# Reading a minibinder's interface with CheW

A phenylalanine sits in a loop of the Paenibacillus chemotaxis protein CheW, amid a hydrophobic patch edged by glutamates. This is the target site for a 65-residue minibinder that engages it mainly through its first helix. All structures and outcomes here are computed, and none has been tested by experiment.

Target sequence: MDTLQGEQFIELSVGSETCALRIKDIHEIIKMQGVTDIPFSKPTVKGVINLRGRIIPVMSLRNLLGMPDESYTKTSRIIIICRHEELIGLIVDKVNHITAYEEIHSPLSAAYEESSHGVFLGIASRGEQLIGILELEGLLGN

Starting binder: PLNLTKKEKRAMLYFMLLQLRAKGQAKNAKEGLVALKEEIAREKPDLVATDAEMDAQVKKVWPGQ

Predicted complex (target, then binder):
């Protein structure tokens, strides 16, 4: 069985879409806090936060997925992920729940190679709902 | 090959559209449909999808268009 089939995910909302991240990739989830702007940063980089004395870059998941930004709301969250031993915050519109998926459709190998660093590991389905399972390496760039 | 189940085809089309949007290659439903057809022709020429099947996924990625 594929490693995705047995894993747990955190399901999240960004715009009108539902996405998921593997729980193993998440360091913690925090409420929105003031983000200190960084001059001349990329549009996807919103700035930095101070998390218990650690300065952590924060990026917009909306922008990373090709969506326009929106104002933060009471449900907005920062998901702290760990990549290559570094912490990065991802702003999302809402964190829904932890779940596993029974139906996961992985893209074909050729699609990954042709796309180079795909943004998604696969697509989960729950009835008619489709959930994009995020691939952090492709999403964040190297 | 390319005789995908209905669910597999739906997921593949959705995946392709999400990737195109993330890469800035489509910004709305109209551009999405055009870009999807071009991407299929270039990367997955044996993938057979009707206009209705493609439109259904385009509407999920850009709802209300």
């Amino acid at each position: 069985m594929d490693t995705l089939q047995g894993e747990q995910f955190i399901e999240l909302s960004v715009g009108s879409e539902t996405c998921a991240l593997r729980i193993k990739d998440i360091h913690e989830i925090i409420k929105m806090q003031g983000v200190t702007d960084i001059p001349f940063s990329k549009p996807t980089v919103k700035g930095v936060i101070n998390l218990r004395g650690r300065i952590i870059p924060v990026m917009s998941l909306r922008n990373l997925l090709g969506m326009p930004d929106e104002s933060y709301t009471k449900t907005s969250r920062i998901i702290i992920i760990c990549r290559h031993e570094e912490l990065i915050g991802l702003i999302v519109d809402k964190v829904n729940h932890i779940t596993a998926y029974e139906e996961i459709h992985s893209p074909l190998s050729a699609a990954y190679e042709e796309s180079s660093h795909g943004v998604f590991l696969g697509i989960a389905s729950r009835g008619e709902q489709l959930i994009g399972i995020l691939e952090l390496e492709g999403l964040l760039g190297n | 090959p390319l005789n995908l189940t209905k669910k597999e085809k739906r997921a593949m089309l959705y995946f392709m559209l999400l990737q195109l949007r993330a890469k800035g290659q489509a910004k709305n439903a109209k551009e999405g449909l055009v870009a999807l057809k071009e991407e299929i022709a270039r990367e997955k020429p044996d993938l057979v999808a009707t206009d209705a099947e493609m439109d259904a996924q385009v509407k999920k990625v850009w709802p209300g268009q």

Every substitution is in the binder, and each variant is built on the running best and compared with it.

## Phe15→His

Q: What does Phe15→His do in helix 1?

A: Predicted binding is far stronger, making this the running best. Histidine keeps the contacts with target Pro107, Phe120 and Ile123 and adds Leu108, while binder Glu39 meets target Tyr112. A smaller, more polar ring may fit better here.

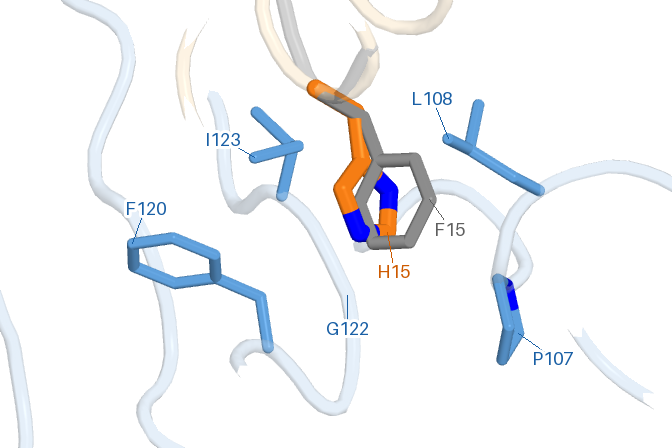
Phe15→His, with the old side chain gray, the new one orange, and target Pro107, Leu108, Phe120 and Ile123 blue. Dashes in these pictures mark polar contacts in a single prediction; the discussion ignores those that don't recur across predictions.

## Lys7→Ser/Arg21→Phe

Q: How does Lys7→Ser/Arg21→Phe fare, at opposite ends of helix 1?

A: It underperforms badly in silico and cannot be placed reliably. Lys7 and Arg21 form salt bridges with target Glu103 and Glu17, respectively, which neither uncharged replacement can make. Either loss could be responsible.

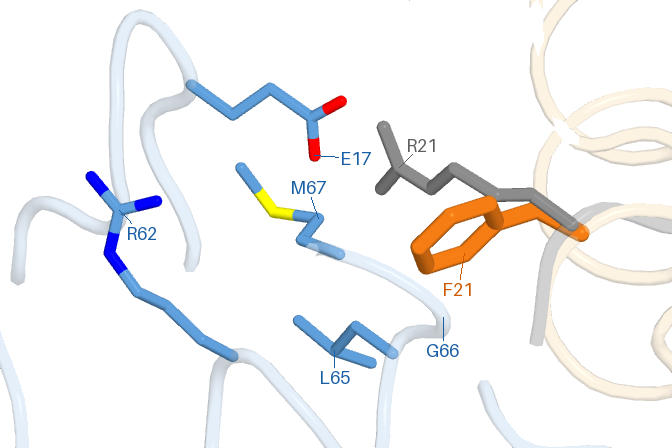
Arg21→Phe, overlaid on the earlier pose, near target Glu17, Leu65 and Met67.

## Tyr14→Arg

Q: What follows from Tyr14→Arg in the same helix?

A: Predicted binding is weaker. Tyrosine lies against target Ile123 and Leu130, whereas arginine keeps only Leu130, and binder Arg10 and Lys60 lose their hydrogen bonds to the target backbone. A ring probably covers these hydrophobic strand residues better.

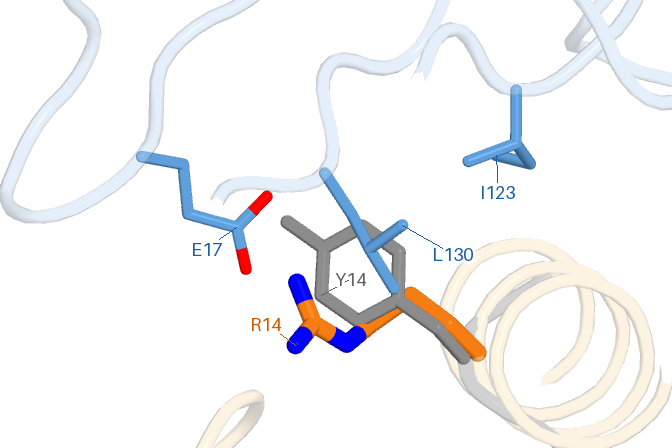
Tyr14→Arg beside target Glu17, Ile123 and Leu130.

## Met16→Ile/Lys60→Leu

Q: What about Met16→Ile/Lys60→Leu, in helices 1 and 3?

A: The prediction is essentially unchanged, and the running best stays. Isoleucine touches target Leu108 as methionine does. Leucine gives up lysine's hydrogen bond to the backbone of target Glu128, which suggests that bond is dispensable.

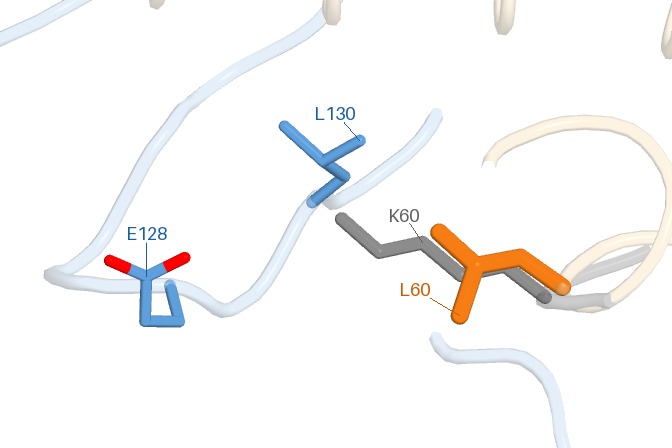
Lys60→Leu with target Glu128 and Leu130.

## Glu8→Thr/His15→Trp

Q: Where does Glu8→Thr/His15→Trp land?

A: It comes out far behind in the prediction, with no dependable binding geometry. Glu8 only grazes target His105, while His15 nestles among target Pro107, Leu108, Phe120 and Ile123. Tryptophan's bulk is the likelier cause, though it is not tested alone.

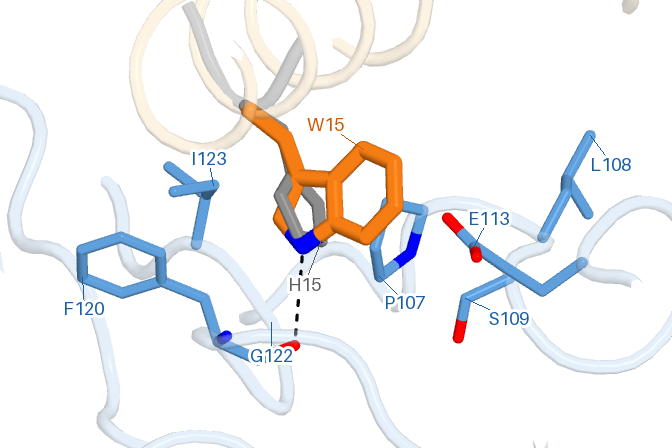
His15→Trp among target Pro107, Leu108, Phe120 and Ile123.

## Ala11→Ile/Ala22→Ser

Q: How does helix 1 respond to Ala11→Ile/Ala22→Ser?

A: The predicted effect is strongly negative. Isoleucine adds target Leu130 to alanine's partners, His105 and Ile123, while serine keeps target Leu65 but loses Val119. Crowding at position 11, a hydroxyl in hydrophobic surroundings at 22, or both may be responsible.

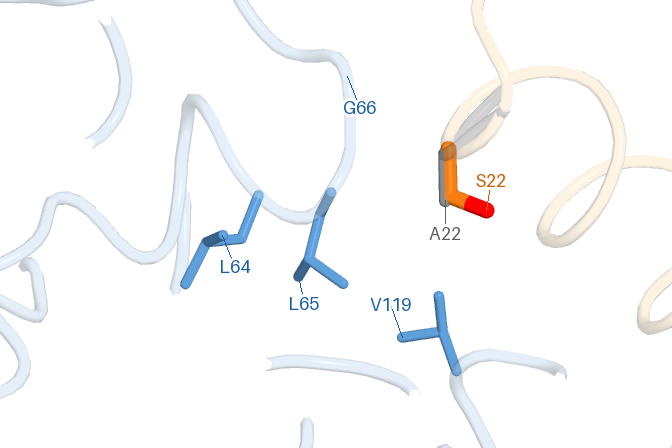
Ala22→Ser near target Leu65 and Val119.

## Lys7→Tyr

Q: What happens with Lys7→Tyr?

A: Predicted binding is much weaker. The salt bridge to target Glu103 disappears, and tyrosine finds no lasting partner. Binder His15 and Gln19 gain hydrogen bonds to the backbone of target Phe120, but these apparently cannot replace the charge pair.

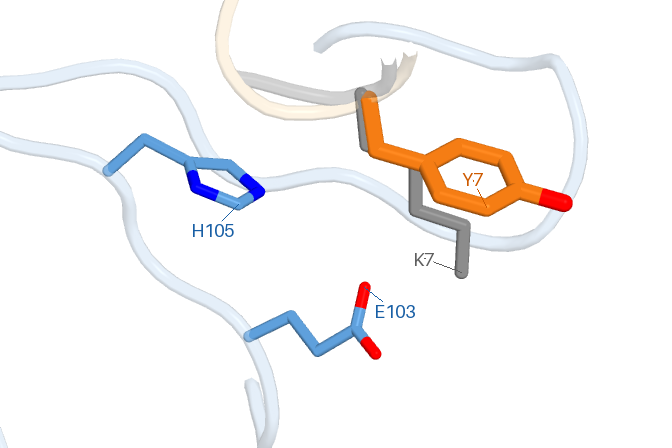
Lys7→Tyr beside target Glu103 and His105.

## His15→Phe/Glu39→Leu

Q: How does His15→Phe/Glu39→Leu compare?

A: It is far inferior by the score, and its placement is uncertain. Position 15 reverts to the less favored ring, and leucine in helix 2 cannot reproduce Glu39's hydrogen bond to target Tyr112. Both may contribute.

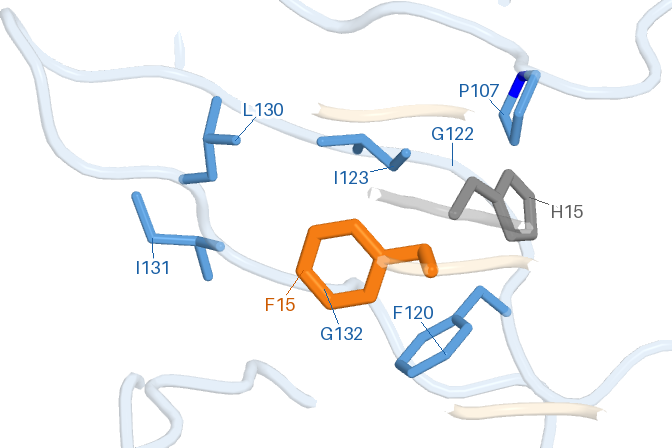
His15→Phe with target Pro107, Phe120, Ile123 and Leu130.

## Lys44→Val

Q: What does Lys44→Val do in a binder loop?

A: It comes out about level in the prediction and is not kept. Lysine merely brushes target Ser109 and valine makes no persistent contact, so little seems to be at stake.

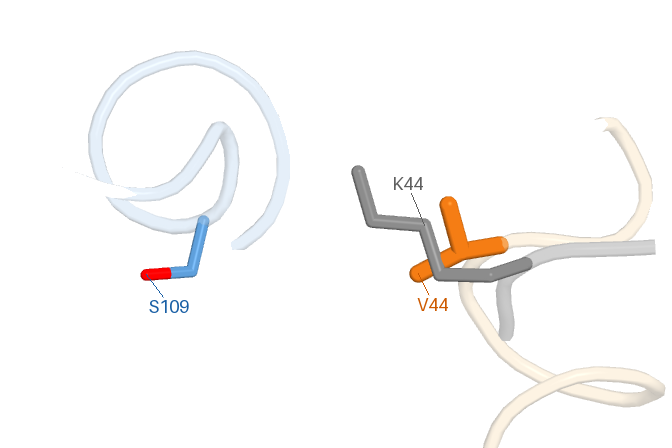
Lys44→Val near target Ser109.

## Ala11→Tyr/Gln19→Met

Q: What comes of Ala11→Tyr/Gln19→Met in helix 1?

A: It underperforms heavily in silico. Tyrosine adds contact with target Leu130 and a hydrogen bond to Ser125, but methionine loses glutamine's bond to the backbone of target Val119. Binder Arg10 also loses its bond to target Gly127, so the large ring may displace its neighbors.

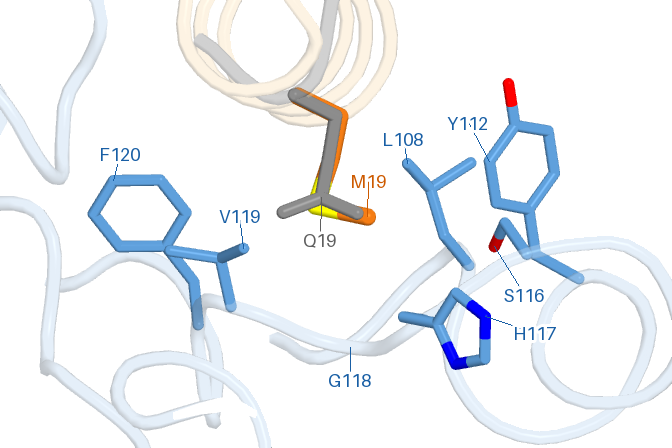
Gln19→Met near target Tyr112, Ser116, Gly118 and Val119.

## Arg21→Val

Q: And Arg21→Val by itself?

A: Predicted binding is far weaker, and no trustworthy complex emerges. Arginine pairs with target Glu17, hydrogen-bonds to the Leu65 backbone and lies along Gly66 and Met67. Valine presumably lacks both the reach and the charge this requires.

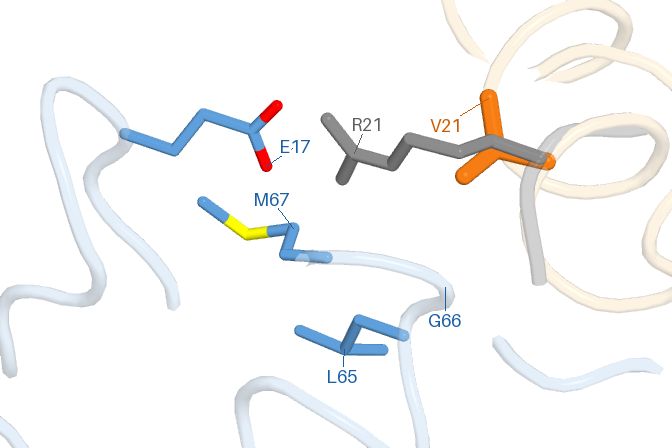
Arg21→Val, overlaid on the earlier pose, with target Glu17, Leu65, Gly66 and Met67.

## Lys7→Ala/Glu8→Gln

Q: What is the effect of Lys7→Ala/Glu8→Gln?

A: The predicted effect is sharply negative. Position 8 skims target His105 either way, while alanine forfeits the salt bridge to Glu103. As with Lys7→Tyr, the missing charge is the likely explanation.

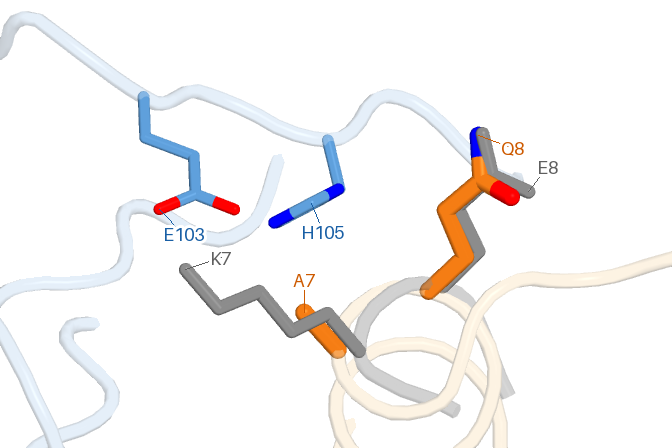
Lys7→Ala/Glu8→Gln beside target Glu103 and His105.

## Met12→Gln/Ala22→Ile

Q: How does Met12→Gln/Ala22→Ile fare in helix 1?

A: It outperforms the running best in silico, and both substitutions carry forward. Methionine rests on target Leu108; glutamine also touches Pro107 and hydrogen-bonds to the backbone of Ser106 and Leu108. Isoleucine extends alanine's contacts with target Leu65 and Val119 to Phe120, although binder Gln19 loosens its hold on that loop. The gain could reflect backbone pairing, fuller hydrophobic packing or both.

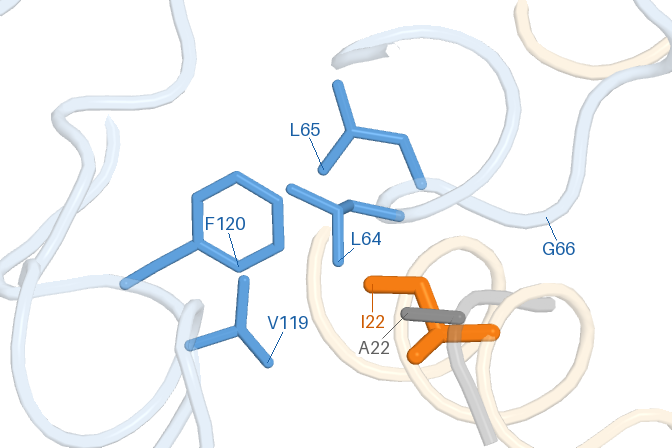
Ala22→Ile among target Leu65, Val119 and Phe120.

## Ala11→Ile/His15→Tyr

Q: Where does Ala11→Ile/His15→Tyr stand?

A: It comes out behind in the prediction. Tyrosine keeps histidine's partners. Isoleucine again reaches target Leu130, while binder Arg10 loses that contact and its bond to target Gly127. This hints at crowding, though the substitutions cannot be separated.

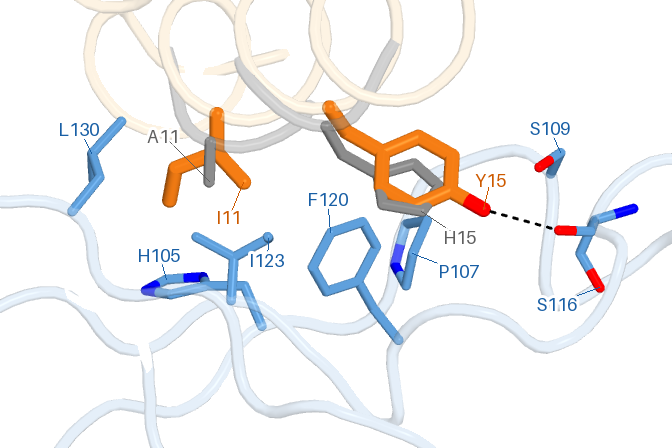
Ala11→Ile/His15→Tyr with target His105, Pro107, Phe120, Ile123 and Leu130.

## Gln19→Trp/Arg21→Met

Q: What does Gln19→Trp/Arg21→Met bring?

A: The variant is far inferior by the score and settles into no reliable position. Gln19 by now only brushes target Gly118, Val119 and Phe120, while methionine cannot make Arg21's salt bridge to target Glu17. The lost charge fits the other results at position 21, though tryptophan's bulk may add to the cost.

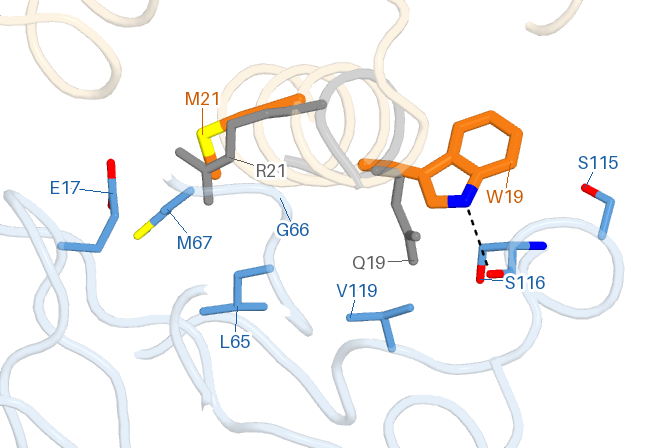
Gln19→Trp/Arg21→Met near target Glu17, Leu65, Met67 and Val119.

## His15→Phe

Q: What does His15→Phe do alone?

A: Predicted binding is weaker. Both rings sit against target Pro107, Phe120 and Ile123, so the contacts do not explain the difference, but it agrees with the earlier preference for histidine.

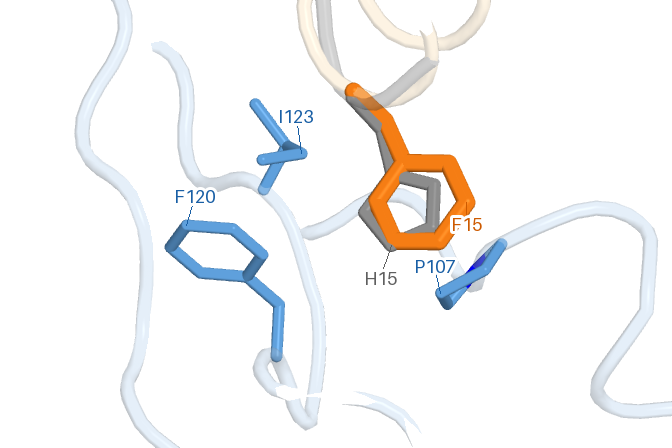
His15→Phe beside target Pro107, Phe120 and Ile123.

## Leu4→Val

Q: How does Leu4→Val fare in the loop before helix 1?

A: It underperforms in silico. Leucine rests on target Leu108, whereas valine has no lasting partner. Binder Leu2 also leaves that residue as Met16 comes into contact with it, and binder Gln12 loses its hydrogen bond to target Ser106. The longer side chain probably helps hold this end of the binder in place.

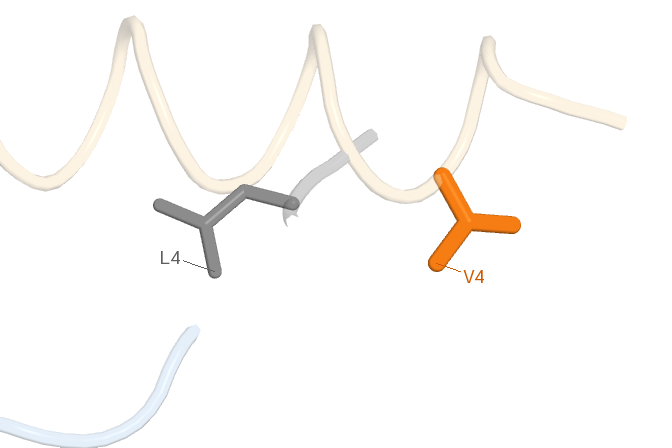
Leu4→Val, with the old binder overlaid on the new pose and no target residue close enough to draw.

## Leu4→Lys/Ile22→Val

Q: What follows from Leu4→Lys/Ile22→Val?

A: The predicted effect is negative. Lysine does not keep leucine's contact with target Leu108, and binder Gln12 loses its hydrogen bonds to that loop. Valine retains target Leu65 and Val119 but falls short of Phe120. Thinner packing at either position could explain the result.

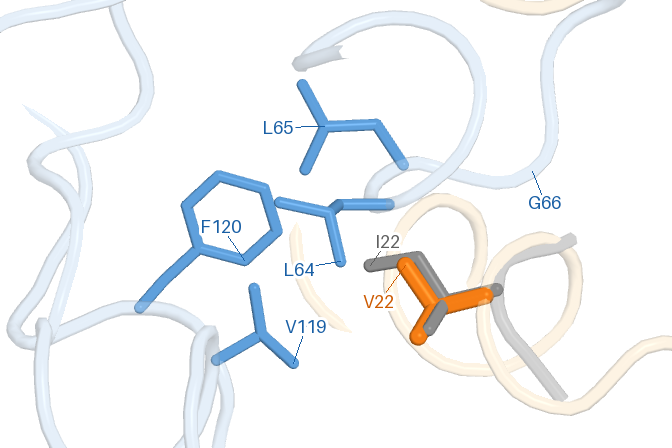
Ile22→Val among target Leu65, Val119 and Phe120.

## The overall best: Met12→Gln/Phe15→His/Ala22→Ile

With these substitutions, the binder comes out far ahead of the start in the prediction, and its interface is modelled with confidence.

Final binder: PLNLTKKEKRAQLYHMLLQLRIKGQAKNAKEGLVALKEEIAREKPDLVATDAEMDAQVKKVWPGQ

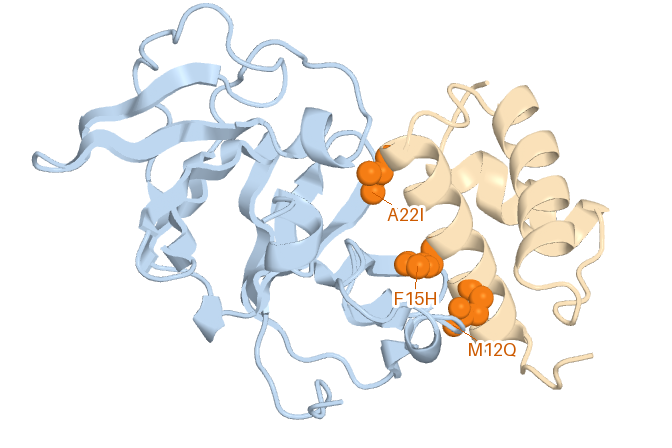
The whole final complex, with the target pale blue, the binder pale orange and the side chains that differ from the start as orange spheres.

## What CheW wants from a binder

The predictions favor a helix that covers the hydrophobic patch and carries a long, positively charged side chain near each end: Lys7 for target Glu103 and Arg21 for target Glu17. Every variant that removes either falls far behind. Binder Arg10 adds a salt bridge to target Glu128, though it is never varied.

Between the charges, the predictions favor tyrosine over arginine at 14, against target Ile123 and Leu130, and histidine over phenylalanine at 15, beside target Phe120. Just before the helix, leucine at 4 reaches target Leu108. Glutamine at 12, for the target's loop backbone, and isoleucine at 22, for its hydrophobic side chains, are favored as a pair. Positions 16, 44 and 60 tolerate the substitutions tried.

The predictions argue against uncharged residues at 7 or 21, larger rings at 15 and a shorter side chain at 4. Bulk at 11 and a small polar residue at 22 also look unfavorable, although that evidence comes only from paired substitutions.